Side-chain substitutions in a minibinder against Endonuclease V

The starting design is a 76-residue, three-helix minibinder modelled against Endonuclease V from Thermococci. Its first helix lies along the target's N-terminal helix, its second crosses a neighbouring surface of helices and loops, and the end of its third meets the target's N-terminus. All structures and binding changes described here are predictions of a computational model, not experimental observations.

Target sequence: MLERIANIQKKLSKSIVERKINEVRKVAAVDVSYKEEKARAALVITTFPEGEVLKTKVIETTVSFPYIPTFFFLRETKPILIATKGETFDVLIVEGHGKAHPRGYGLASHIGVVLRKPTIGVAKRLLKNTPKDTYKKVGKVYVSVGNLITLEDATKIIRAILDESGYPKPLKLADKLSKGRIYEVKNTPSPNRSRKKRGNRGKDNNNSQGN

Starting design: MEEVINYLEGVVSYLEAFADALLKVLASGSPEALEELVDSYIEPLDIFNKIGIIMKKKFKKLSQEEKNEVRRRIRE

Hydrophobic binder residues such as V12, Y41 and I42 rest on the target, while the binder's E9, E16, D20, D39 and D46 pair with its arginine and lysine side chains. Substitutions always refer to the binder. Each mutant is compared with the template, the best design up to that point.

The first mutant combines L15Q and Y41D. Binder L15 only grazes target I5, I8 and F71, whereas Y41 lies against target T77, L81 and V114 and hydrogen-bonds to H110. The mutant underperforms severely in silico and is set aside. No reliable pose emerges, so its contacts cannot be read, but polar side chains are probably costly to bury against these largely nonpolar surfaces.

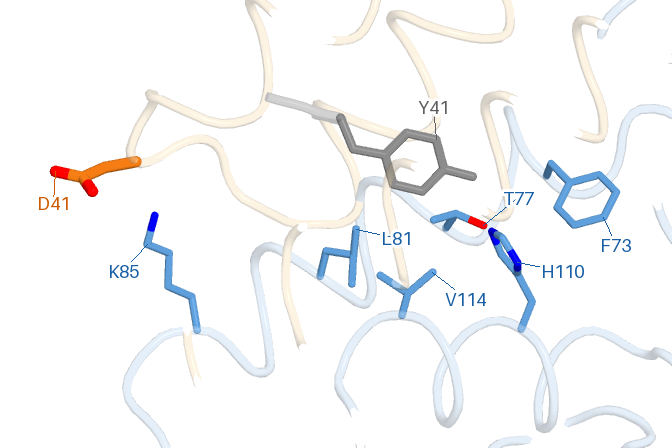
Y41D, laid onto the earlier design's pose near target T77, L81, H110 and V114, with the old side chain gray, the new one orange and target residues blue. Each close-up shows one of several predicted models, with close polar atoms joined by dashes; the text follows the consensus of the predictions, so the two can differ.

P31S and N49S both alter helix 2, where P31 has no stable contact and N49 rests on target V63. The pair is predicted to boost binding, and this mutant becomes the template. S31 hydrogen-bonds to target R116, while S49 bonds to the backbone of target S64 and touches F65. A small hydroxyl group may suit the exposed backbone of this loop, although either substitution could account for the gain.

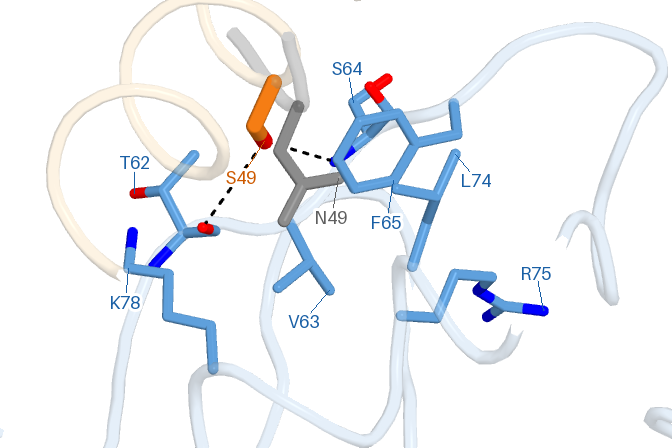
N49S beside target V63, S64 and F65.

The next mutant carries D46V and S49Q, replacing the salt bridge to target K78 and the serine that bonds to target S64. It underperforms in silico and is dropped. V46 still touches K78 but has no charge to offer it. Q49 gives up the S64 bond and reaches target K78 and the backbone of L74 instead, so a longer reach does not necessarily mean a better fit.

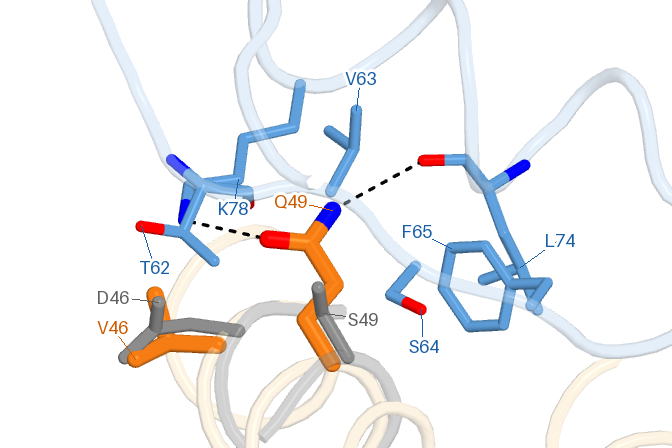
S49Q and D46V with target V63, S64, F65, L74 and K78.

E35R reverses a charge with no lasting target partner, and I74V shortens a residue that touches target L2 and forms backbone hydrogen bonds with M1 and L2. Predicted binding is essentially unchanged, and the template stays. R35 finds no partner either. V74 adds a contact with target F71 and keeps the backbone bonds, which need no particular side-chain length.

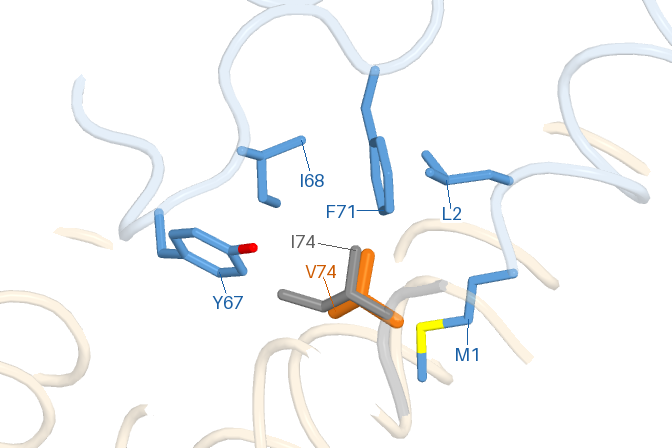
I74V near target M1, L2 and F71.

E16D, L34F and G52A are made together. Binder E16 lies against target I8 and pairs with R4, L34 touches target R116, and G52 skims target S64 and P66. The combination is predicted to diminish binding sharply and is discarded. D16 pairs with target K11 instead, and binder E9 also loses its bridge to R4. F34 retains R116, while A52 meets target S64 and F65. Lost charge pairing or crowding of the loop could be responsible.

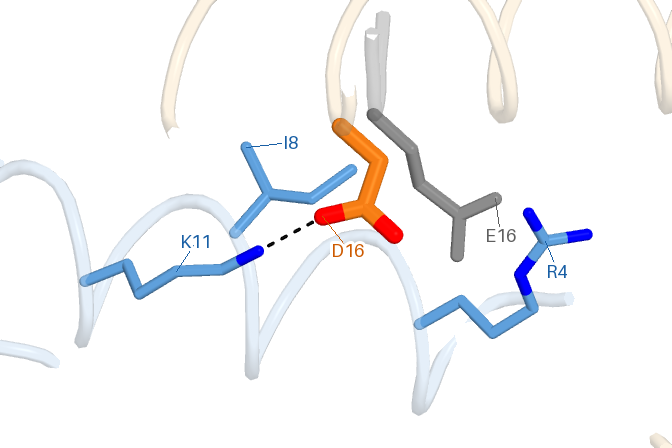
E16D with target R4, I8 and K11.

Another mutant introduces L15F, I42M and R73P. In the template, L15 touches target F72 and L74, I42 touches target L81, and R73 brushes target M1. In silico it underperforms by a wide margin and is not kept. F15 and M42 both reach more of the target, yet binder residue 74 loses its backbone bond to M1. The bulkier side chains may shift the helices, or the proline may distort the binder's tail.

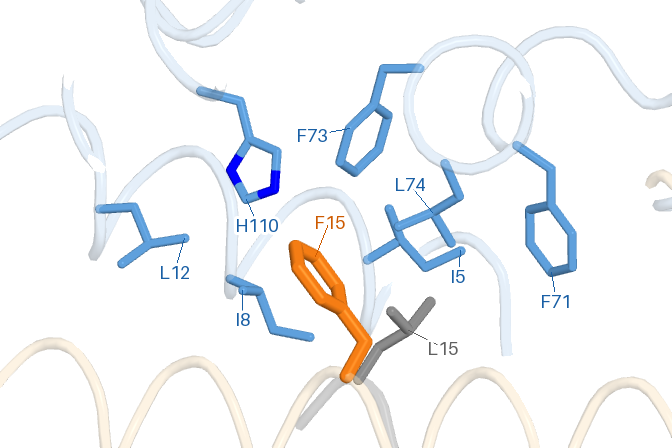
L15F among target I8, L12, F73, L74 and H110.

Q64E changes a residue without a regular target contact, and E76Q changes the terminal residue, whose backbone bonds to target M1. The mutant performs on a par with the template in silico and does not replace it. E64 remains unengaged and Q76 keeps the bond, suggesting that charge matters little at these positions.

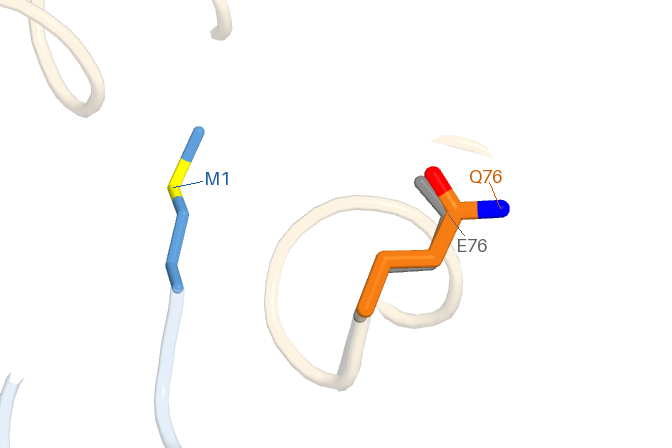
E76Q next to target M1.

D46E lengthens the acid paired with target K78, while R75A trims a residue at the fringe of target M1 and L2. Predicted binding holds level, so neither is adopted. A75 stays peripheral, and E46 touches K78 without forming the salt bridge. That bridge therefore seems dispensable, at least when an acidic residue remains nearby.

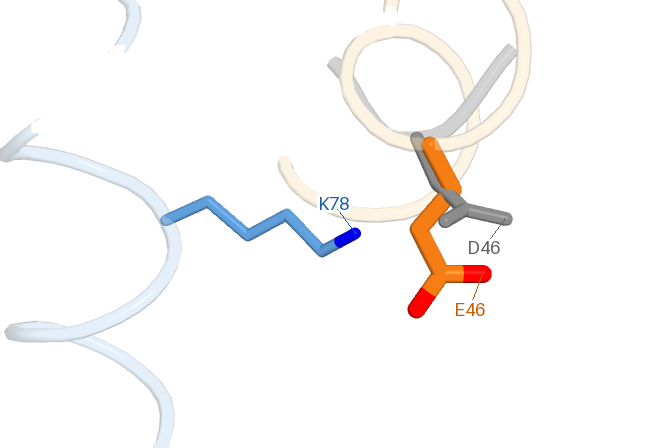
D46E beside target K78.

E9Y, Y41R and L45P replace, respectively, a salt bridge to target R4, the ring that lies on target T77 and L81 and bonds to H110, and a leucine touching T77. Together they are predicted to diminish binding, and the template is retained. Y9 rests on target M1, but neither R41 nor P45 keeps a stable contact. Arginine is probably a poor match for this nonpolar patch, and proline may also bend helix 2.

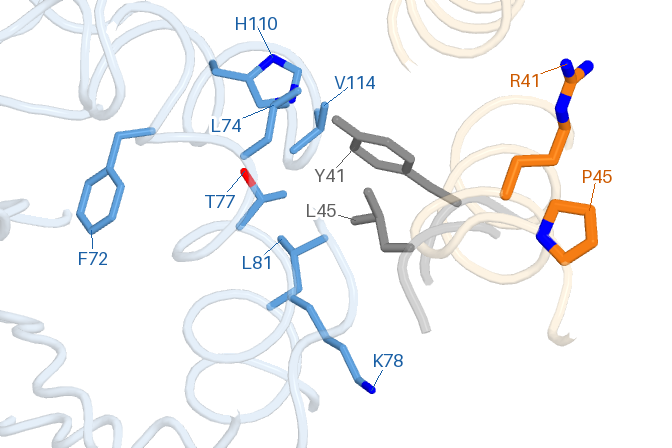
Y41R and L45P facing target T77, K78, L81 and H110.

The mutant with E9I, V11F and I53Y also alters the partner of target R4, along with a valine loosely facing target I68, F71 and L74 and an isoleucine on target S64. It underperforms in silico and is rejected. F11 settles against target F65, F71 and L74, and Y53 gains target E37 and a backbone bond to S64, but I9 has little contact. Both substitutions of E9 remove its salt bridge, a plausible shared cost that neither mutant isolates.

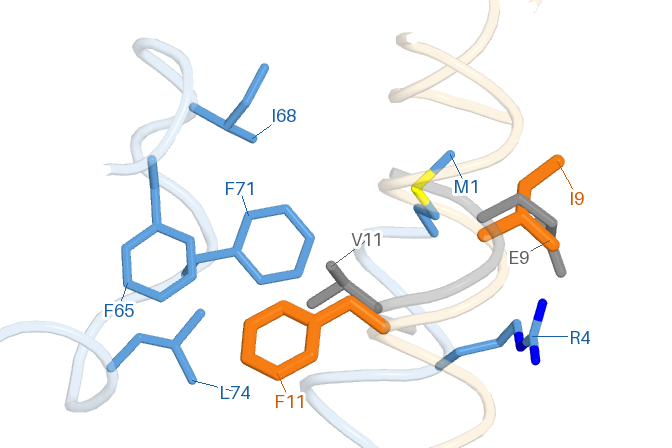
V11F and E9I with target M1, R4, F65, F71 and L74.

I42A shortens the side chain on target L81, and G52E adds one where glycine passes target S64 and P66. These substitutions are predicted to diminish binding greatly and are not carried forward. A42 no longer holds L81. E52 bonds to the backbone of S64, but binder L8, V12 and L15 each lose a hydrophobic contact. As with alanine, a side chain at position 52 may displace the binder, though the shortened residue 42 could matter as much.

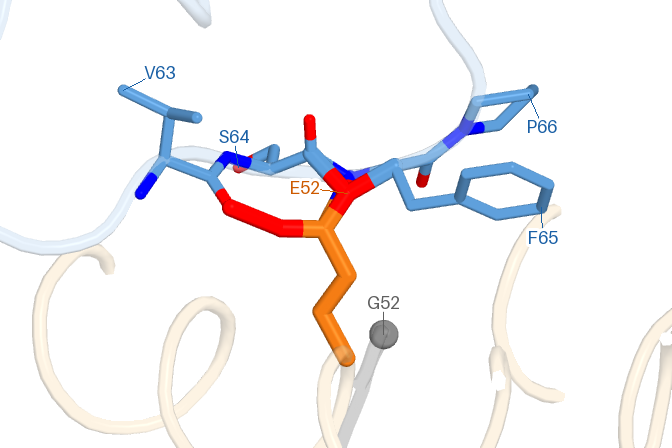
G52E against the target loop from V63 to P66.

L22I reshapes a residue touching target L12, and F48N replaces a ring only lightly in contact with target S64 and F65. The mutant falls far behind the template, underperforming in silico, and is abandoned. I22 keeps L12 and N48 has no stable contact, while binder Y41 and S49 lose their hydrogen bonds to target H110 and S64. These indirect changes suggest that L22 or F48 helps position the binder's helices.

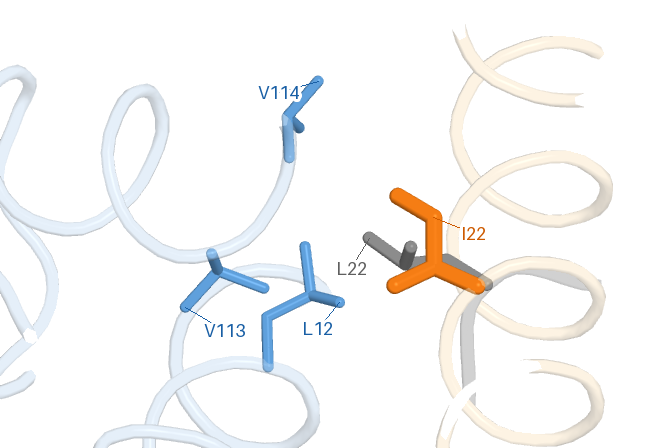
L22I near target L12, V113 and V114.

A19M, S31E and F48W enlarge an alanine on target I8 and L12, the serine bonded to target R116, and the same peripheral phenylalanine. The set is predicted to diminish binding and is left behind. E31 forms a salt bridge with R116, and W48 remains marginal. M19 extends to target K11 as binder D20 loses its bridge to that lysine, so the methionine may intrude on the charge pair.

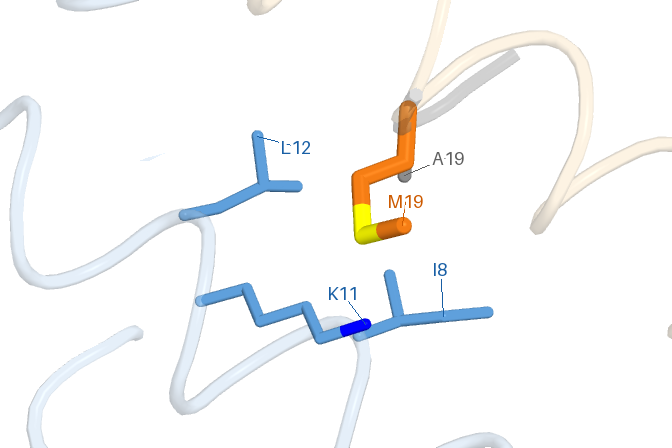
A19M with target I8, K11 and L12.

F59L, R73Q and R75L affect a ring resting on target Y67 and two arginines that brush the target's N-terminus. The outcome in silico is a tie, leaving the template in place. L59 loses Y67, and all three new side chains make only glancing contact, consistent with a tolerant edge of the interface.

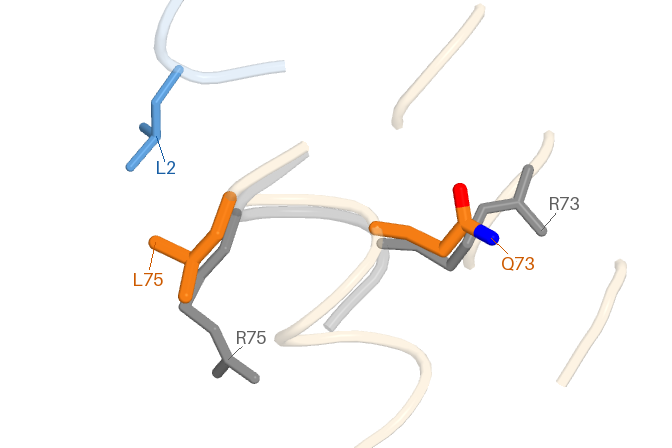
R75L and R73Q near target L2.

P44A and K61A change helix 2 residues with no stable target contact, and are accompanied by I74V at the target's N-terminus. This mutant outperforms the template by a large margin in silico and takes its place. Neither alanine engages the target and V74 keeps the existing contacts, but binder F18 and L22 now touch target V114, and L26 reaches R116. Since I74V was part of a neutral mutant earlier, the alanines are the likelier cause. Replacing proline restores a backbone NH and may regularize helix 2, although P44A is not tested alone.

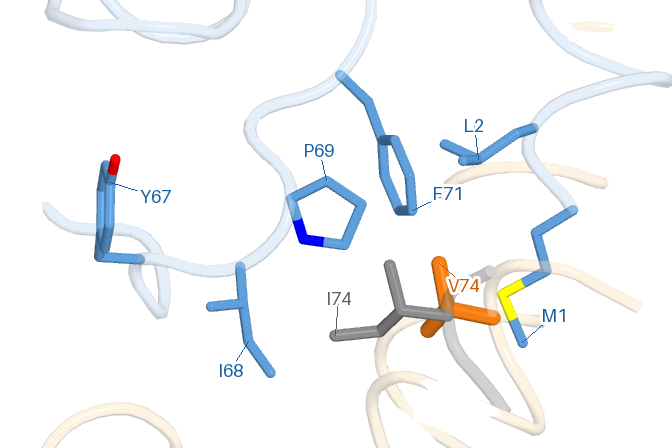
I74V with target M1, L2 and nearby F71.

On the new template, S30E and F59V alter residues that only graze target R116 and Y67, respectively. Predicted binding hardly moves, and neither is retained. E30 forms no salt bridge with R116, while V59 rests on Y67, again suggesting latitude at position 59.

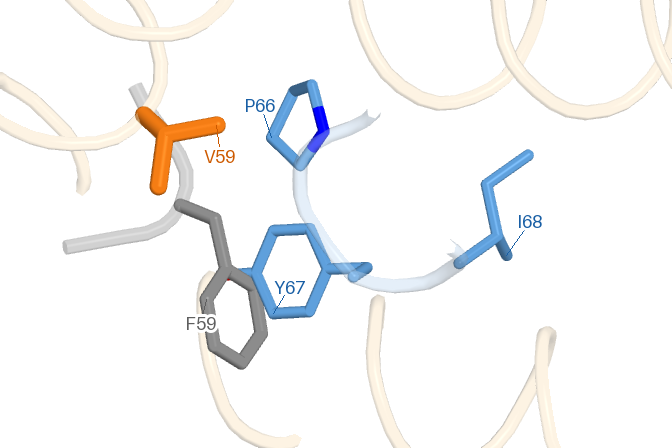
F59V beside target P66, Y67 and I68.

V12W, L22F and D46Q replace a valine nestled among target M1, R4, I5 and F71, a leucine on target V114, and the partner of target K78. A steep loss follows in silico, where the mutant underperforms and is discarded. W12 loses R4, F22 spreads onto target V113 while binder F18 loses V114, and Q46 cannot form the salt bridge. Because D46E also lacked that bridge without evident cost, overfilling by the aromatic rings is a reasonable suspect.

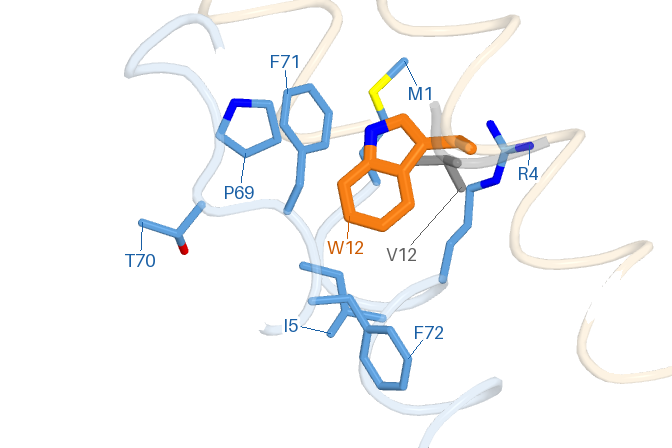
V12W among target M1, R4, I5 and F71.

Y7F removes the hydroxyl from a ring on target P66, and V11I extends a residue touching target L74. The mutant is about even with the template in silico and is not adopted. F7 keeps P66, and I11 adds target F71. The hydroxyl appears unnecessary, and slightly more bulk at position 11 seems tolerated.

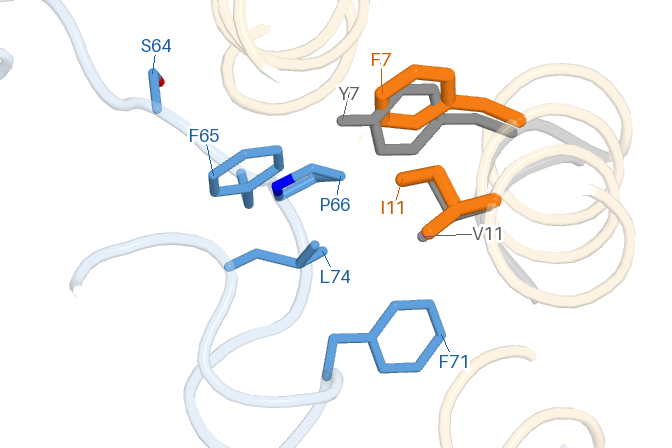
V11I and Y7F with target P66, F71 and L74.

The best design overall carries P31S, P44A, N49S, K61A and I74V. It has a confidently modelled interface and outperforms the starting design by a wide margin in silico.

Final design: MEEVINYLEGVVSYLEAFADALLKVLASGSSEALEELVDSYIEALDIFSKIGIIMKKKFKALSQEEKNEVRRRVRE

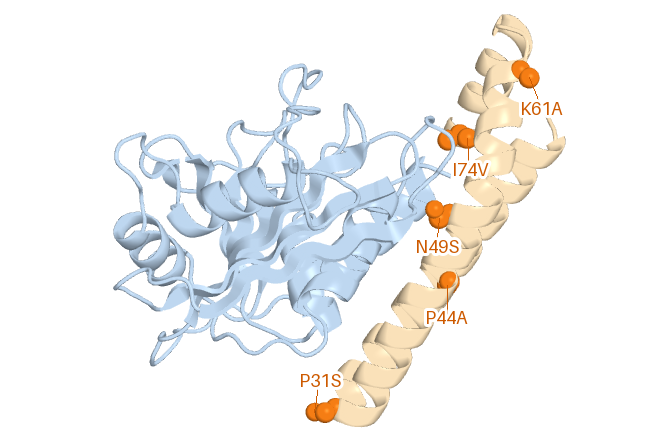
The final complex, with the target pale blue, the binder pale orange and side chains that differ from the start as orange spheres.

Because substitutions were made in groups, the preferences of individual positions remain inferences. On helix 1, the predictions favor a compact hydrophobic residue at 12 against target M1, I5 and F71, leucines at 15 and 22, and alanine at 19. Beside these, they favor glutamates at 9 and 16 for target R4 and an acid at 20 for K11. On helix 2, they favor tyrosine at 41 against target T77, L81, H110 and V114, supported by isoleucine at 42 and leucine at 45, with an acid at 46 near K78. Phenylalanine at 48, serine at 49 and glycine at 52 suit the region facing the target's S64 loop. The binder's tail holds target M1 and L2 mainly through its backbone and, like position 59, allows some variety.

The predictions disfavor charged replacements for Y41, large rings at 12, 15 or 22, side chains at 52, and proline within the helices. Extra contacts alone are a poor guide, since this target appears to prefer well-formed helices whose side chains fill its hydrophobic patches without crowding them.